# Mutating a minibinder against a bacterial TNT domain

A tryptophan in a loop near the target's N terminus offered the binder a broad aromatic face and a hydrogen-bond donor. The target was a bacterial TNT domain-containing protein, and the starting design was an 88-residue helical minibinder. All structures were predicted, and each mutation's effect was inferred from the modelled interface rather than measured.

Target sequence: MDEAGHIIWPPNRGFAGEPKSTFLETGSRVDRYGYEGGTFVSPEGTPYLNRSLAPGTDLQPYNVYEVVKPVEVQAGEIAPWFDQPGGGLQYEFSKPINELIEDGTLRRVGP

Starting design: GFSPEEREFIRLLAEIANLLLKEEAPKYEKEVEAKLDEIEKKYGPKIKEFAKNQDAIAAEVAKRGGMPEAAAKKVVEWLFKELIRRAQ

The predicted pose of the binder on its target:
Amino acid sequence: MDEAGHIIWPPNRGFAGEPKSTFLETGSRVDRYGYEGGTFVSPEGTPYLNRSLAPGTDLQPYNVYEVVKPVEVQAGEIAPWFDQPGGGLQYEFSKPINELIEDGTLRRVGP
Amino acid sequence: GFSPEEREFIRLLAEIANLLLKEEAPKYEKEVEAKLDEIEKKYGPKIKEFAKNQDAIAAEVAKRGGMPEAAAKKVVEWLFKELIRRAQ
């Protein structure tokens, strides 16, 4: 927080640095706390504290997804936020998860 | 229940809670900040008074946002801490 009391938000959509384009390969597993209108996931099992999620997000729906078709993501380390340390890895899809499930790119496999 | 003023405050708070708990907070930074600024401008002197009714407010936020009450309590508690800090 700066001297004027202004909240300092992560500048890069929650990434600690500049994300890099990569592909998630078939069979990869990712998970998410939250609704499927969103675009962010992490490798399955990423510790909750490392995700820098808003308080209460751990009580939202939790799902594990398997990659069925290779898909491009922006990938990078998670910045500290919401009084959480960050440091996990996040992937950002270019489309909402519900659309990726509908088109067969992802499928729900858990928890 | 709530006064008309409290209902408007709760409406704004619920909008913020919804944005934060969808795990898309990184995409809505400017909108969340604008709503926090609006709350501070309109209700800054009353934030500590509203915080005394925090559990009831969180329950209404949960209802309006369609989220579990326990989740709403956590995010509303965090939001009150932020709003109190801003009002200093």
């Amino acid at each position: 927080m700066d001297e004027a009391g202004h909240i300092i938000w992560p500048p890069n959509r929650g990434f600690a640095g500049e994300p890099k384009s990569t592909f998630l390969e078939t069979g990869s597993r990712v998970d998410r706390y939250g609704y499927e209108g969103g675009t962010f996931v992490s490798p399955e099992g990423t510790p909750y504290l490392n995700r820098s999620l808003a308080p209460g997000t751990d009580l939202q729906p939790y799902n594990v997804y398997e990659v069925v078709k290779p898909v491009e993501v922006q990938a990078g380390e998670i910045a500290p936020w919401f009084d959480q340390p960050g440091g996990g890895l996040q992937y950002e899809f270019s489309k909402p998860i519900n659309e990726l499930i509908e088109d067969g790119t992802l499928r729900r496999v858990g928890p | 229940g709530f006064s008309p003023e409290e209902r408007e405050f709760i409406r704004l708070l619920a909008e913020i809670a919804n944005l934060l708990l969808k795990e898309e907070a990184p995409k809505y930074e400017k909108e969340v900040e604008a709503k926090l600024d609006e709350i501070e401008k309109k209700y800054g002197p009353k934030i500590k008074e509203f915080a005394k009714n925090q559990d009831a407010i969180a329950a209404e936020v949960a209802k309006r946002g369609g989220m579990p009450e326990a989740a709403a309590k956590k995010v509303v508690e965090w939001l009150f801490k932020e709003l109190i800090r801003r009002a200093q």

Binder helix 2 lay against that tryptophan, target W9, and the preceding loop met target R32, T39 and F40. Helices 1 and 3 flanked the target's P55 to Q60 stretch. Each candidate was made from, and compared with, the best design so far, called the template. Mutations always refer to the binder.

## 1. E23Y and P45K

Scoring E23Y with P45K suggested essentially unchanged binding. In the binder's loop, E23 had formed a salt bridge with target R32. Y23 instead hydrogen-bonded to R32 through its backbone and packed on target Y35, perhaps an even trade. Position 45, in helix 2, made no lasting contact either way. The template was unchanged.

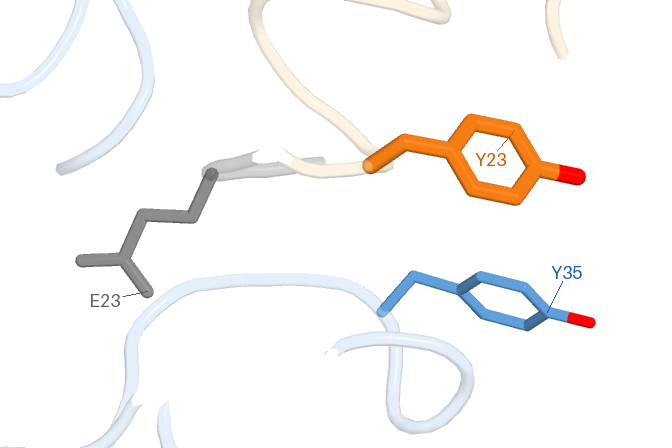
E23Y near target Y35, with the old binder overlaid on the new pose, the old side chain gray, the new one orange and target residues blue. In every panel, a dashed line is a polar contact in that particular model; only those that persist from model to model count as bonds in the text.

## 2. E82P

The E82P variant was predicted to gain a great deal of affinity. In helix 3, E82 had only grazed target M1 and I7, whereas proline packed on M1. Binder R85 also gained contacts with target E3 and A4. A compact, uncharged ring may suit this greasy spot better than a carboxylate, although proline could also have acted by bending the helix. This candidate became the template.

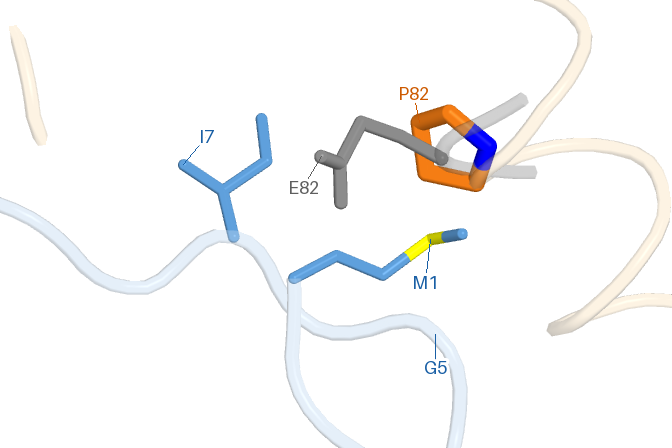
E82P with target M1, G5 and I7.

## 3. E24S and W78M

With E24S and W78M, the modelled association was far weaker than the template's. Loop residue E24 had paired with target R32, hydrogen-bonded to the T39 backbone and packed on G38 and F40. Short, neutral serine held none of these. In helix 3, M78 kept tryptophan's contacts with target P55 and F82 but lost I7. Either loss could have mattered, and both mutations were dropped.

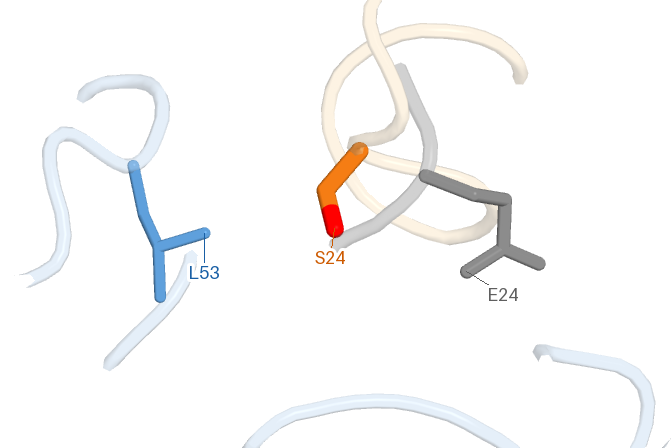
E24S and target L53, with the old binder overlaid on the new pose.

## 4. W78I

Scoring W78I suggested poorer binding. The indole had spanned target I7, P55 and F82, while isoleucine reached only P55. Hydrophobicity alone was apparently insufficient across so wide a patch. W78 stayed.

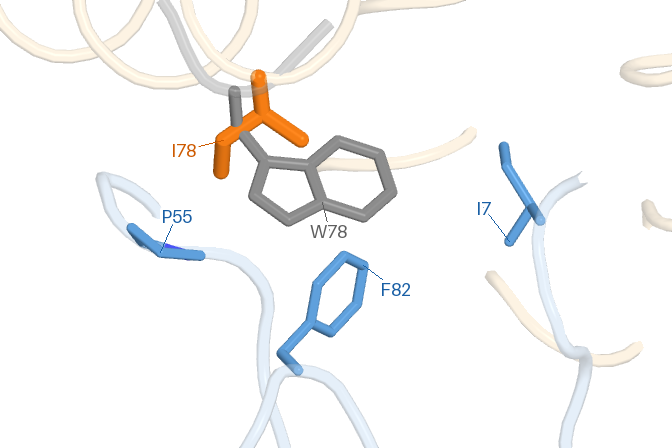
W78I with target I7, P55 and F82.

## 5. E29M and K30N

The E29M and K30N variant was expected to lose affinity. Both positions lay in helix 2. M29 packed on target W9 as glutamate had, and neither residue at 30 held a contact. Binder K27 lost its packing on target F40, but the contacts gave no clear cause. Neither mutation was kept.

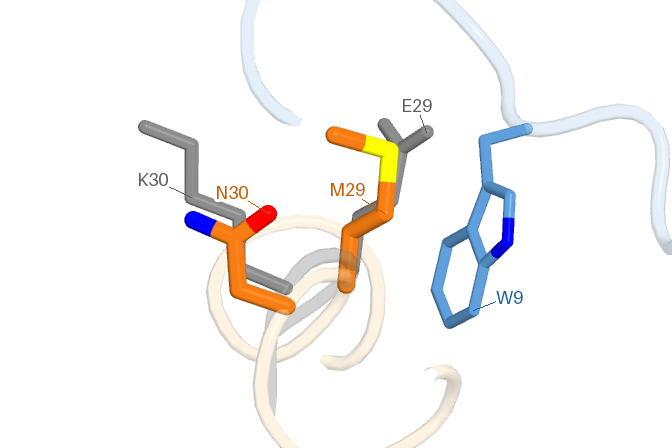
E29M and K30N with target W9.

## 6. L36M and A70F

With L36M and A70F, computed binding was weaker. In helix 2, L36 had packed on target I7, which the more flexible methionine scarcely reached. In helix 3, F70 packed on target L59, which alanine had only brushed. The added contact may not have repaid the lost one, and the template stood.

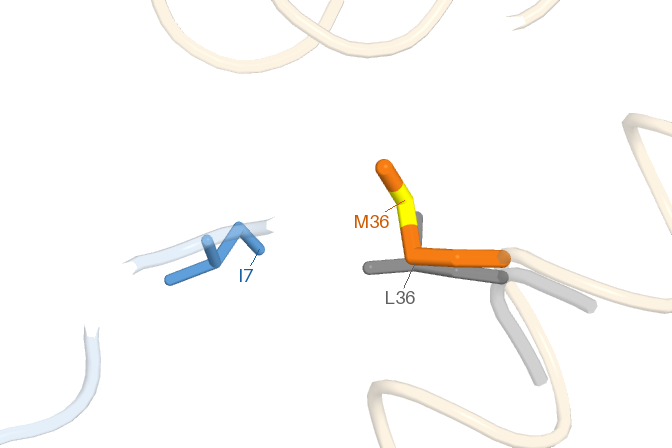
L36M with target I7.

## 7. E24D and P26V

Scoring E24D with P26V suggested better binding. The shorter D24 preserved the interactions with target R32, G38, F40 and the T39 backbone, and added a hydrogen bond to T39 itself. Early in helix 2, V26 kept proline's packing on target R13 and W81 but exchanged P10 and G14 for F40. Binder K22 gained a backbone hydrogen bond with target Y35, while E23 lost its packing on R32 and L53. The loop seemed to have settled more favorably, though neither mutation could be credited alone. Both entered the template.

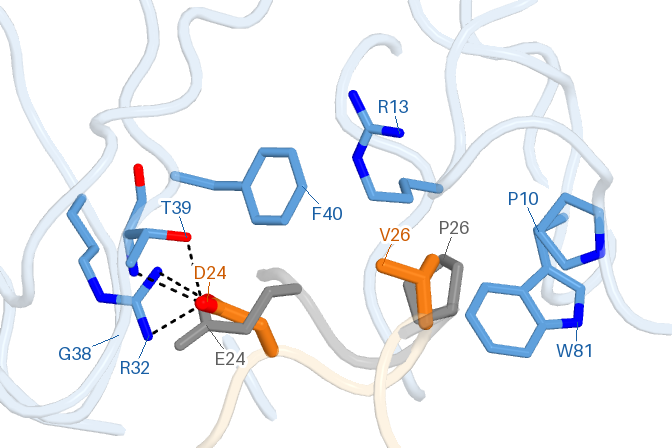
E24D and P26V with target P10, R13, R32, G38, T39, F40 and W81.

## 8. V26S and W78F

The V26S and W78F variant was predicted to lose affinity. S26 gained a hydrogen bond to the target R13 backbone but lost F40, while F78 retained all of tryptophan's partners. Either a polar residue beside the target's aromatic rings or a smaller ring at 78 could have been responsible. Both mutations were discarded.

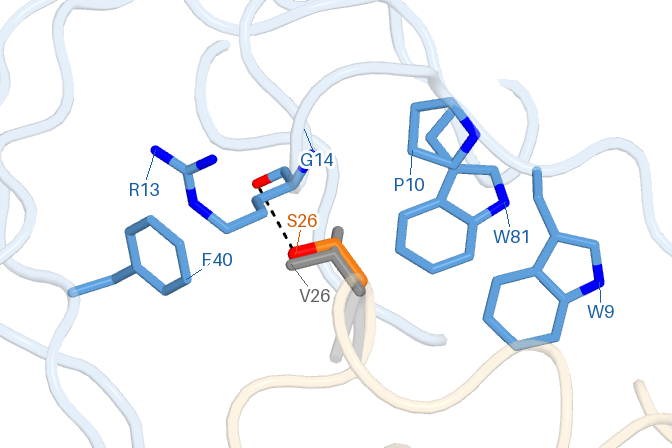
V26S with target R13, F40, W81 and neighboring residues.

## 9. E29D

In the E29D variant, the modelled association was weaker. Aspartate kept the charge and still packed on target W9, so the contacts did not explain the decline. Its shorter chain may have covered the indole less well. E29 was retained.

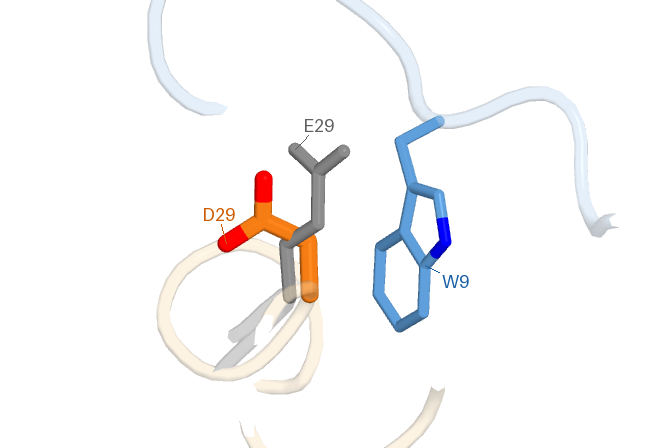
E29D with target W9.

## 10. K22L and E29L

Scoring K22L with E29L suggested much poorer binding. At the end of helix 1, L22 still packed on target Y35 but lost the backbone hydrogen bond to it, and binder L21 left target A54. L29 still lay on target W9. Leucine has the same backbone bonding groups as lysine, so the missing bond implied a local shift, though E29L may also have contributed. The template was unchanged.

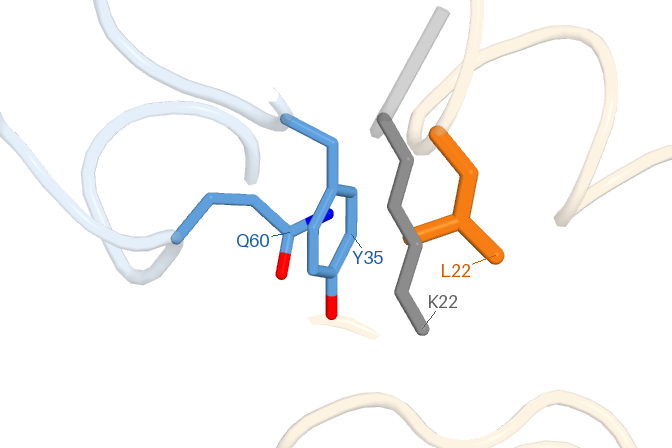
K22L with target Y35 and Q60.

## 11. V32P

The V32P variant was expected to lose much of its affinity. Proline packed on target W9 as valine had, but binder L21, K22 and A25 lost contacts with target A54, Y35 and W81, respectively, and others formed. Lacking an amide hydrogen, proline probably distorted helix 2 and displaced the preceding segment. V32 stayed.

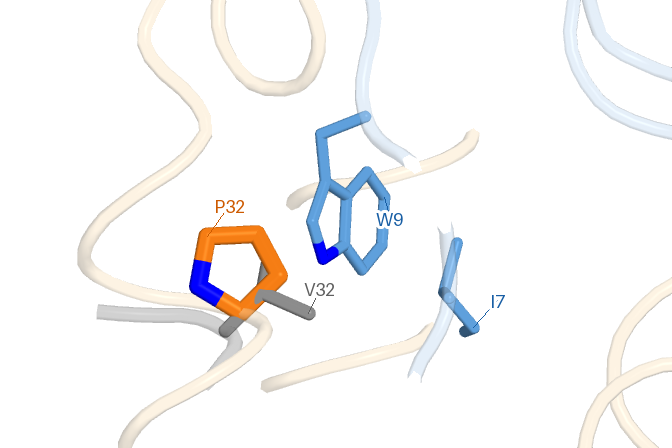
V32P with target I7 and W9.

## 12. R85F

In the R85F variant, predicted binding was about as strong as the template's. Near the end of helix 3, phenylalanine kept arginine's packing on target E3 and G5 and swapped M1 for A4. Binder R86 lost its contacts with target H6. Positive charge at 85 seemed dispensable, but the template kept arginine.

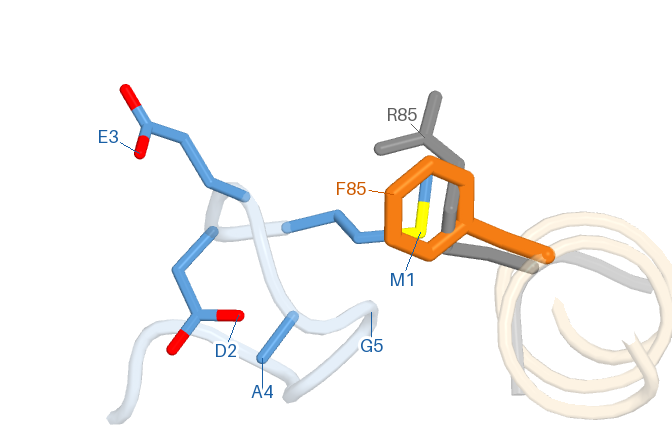
R85F with target residues M1 through G5.

## 13. E29L and A71F

Scoring E29L with A71F suggested far poorer binding. The complex could not be placed reliably, so no new contacts could be read. E29 had rested on target W9, and A71, in helix 3, on target G56 and L59. A phenyl ring may not fit where a methyl group met glycine, but E29L had also appeared in candidate 10 and remained a suspect. Both were dropped.

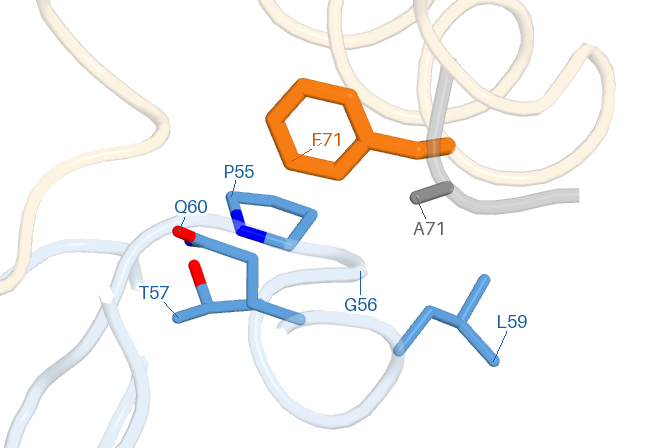
A71F with target P55, G56, T57, L59 and Q60.

## 14. E8D and E23Y

The E8D and E23Y variant was predicted to gain affinity. Position 8, in helix 1, had no persistent contact before or after. E23 now only grazed target R32, whereas Y23 hydrogen-bonded to it through the backbone and packed on target Y35 and G37. Binder K22 also bonded to R32, and K27 formed a salt bridge with target E92. Unlike in candidate 1, tyrosine had no salt bridge to sacrifice, which may explain the difference, although E8D was not tested separately. Both mutations joined the template.

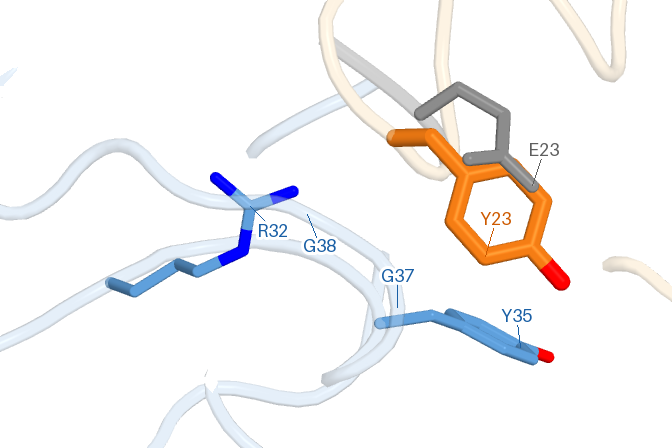
E23Y with target R32, Y35, G37 and G38.

## 15. L20N and L21T

With L20N and L21T, the computed association was far weaker. In helix 1, position 20 made only glancing contacts either way. L21 had packed on target A54, G56, T57 and Q60. Threonine hydrogen-bonded to Q60 and met Y35 but left the rest, and binder K22 and Y23 lost contacts with Y35. The leucines may have braced this whole segment, and both stayed.

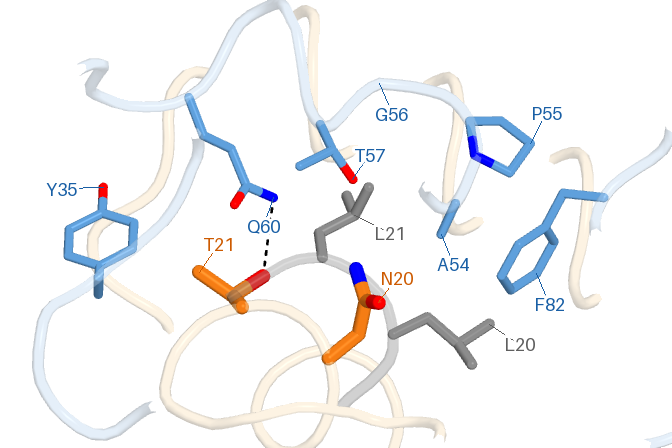
L21T and L20N with target Y35, A54, G56, T57, Q60 and neighboring residues.

## 16. Y28F and V75S

Scoring Y28F with V75S suggested roughly unchanged binding. Before and after, position 28 in helix 2 only skimmed target W9, and position 75 in helix 3 only skimmed target P55. Such peripheral sites seemed tolerant, even though binder L21 lost target A54 and T57. The template stood.

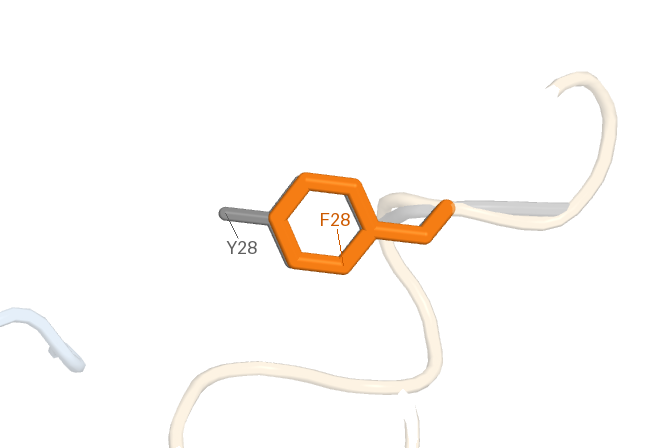
Y28F, with no target residue close enough to be drawn.

## The final design

Candidate 14 was the best overall, carrying E8D, E23Y, E24D, P26V and E82P. Its interface was modelled confidently, and its predicted binding was far better than the starting design's.

Final design: GFSPEERDFIRLLAEIANLLLKYDAVKYEKEVEAKLDEIEKKYGPKIKEFAKNQDAIAAEVAKRGGMPEAAAKKVVEWLFKPLIRRAQ

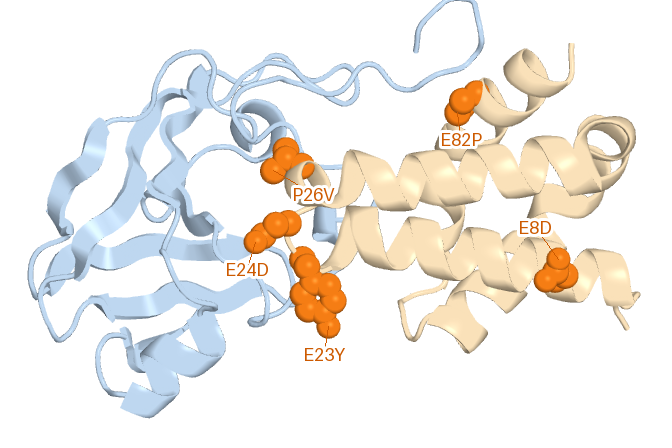
The final complex, with the target pale blue, the binder pale orange and side chains that differ from the start as orange spheres.

## What this target wants

Around the binder's loop, the predictions favored leucine at 21 against target A54 to Q60, and K22 and an aromatic Y23 against target Y35. They also favored a short acid at 24 for target R32 and T39, valine at 26 against target F40 and W81, and K27 within reach of target E92.

Further along, they favored E29 and V32 on target W9, leucine at 36 on target I7, and a small residue at 71 against target G56. Tryptophan was preferred at 78, spanning target I7, P55 and F82, and proline at 82 beside target M1. Positions 28, 75 and 85 appeared tolerant.

The predictions argued against proline at 32, isoleucine at 78 and aspartate at 29. Less certainly, because these mutations came in pairs, they disfavored hydrophobic residues at 29, leucine at 22, bulk at 71, polar replacements at 20, 21 and 26, and loss of the acid at 24.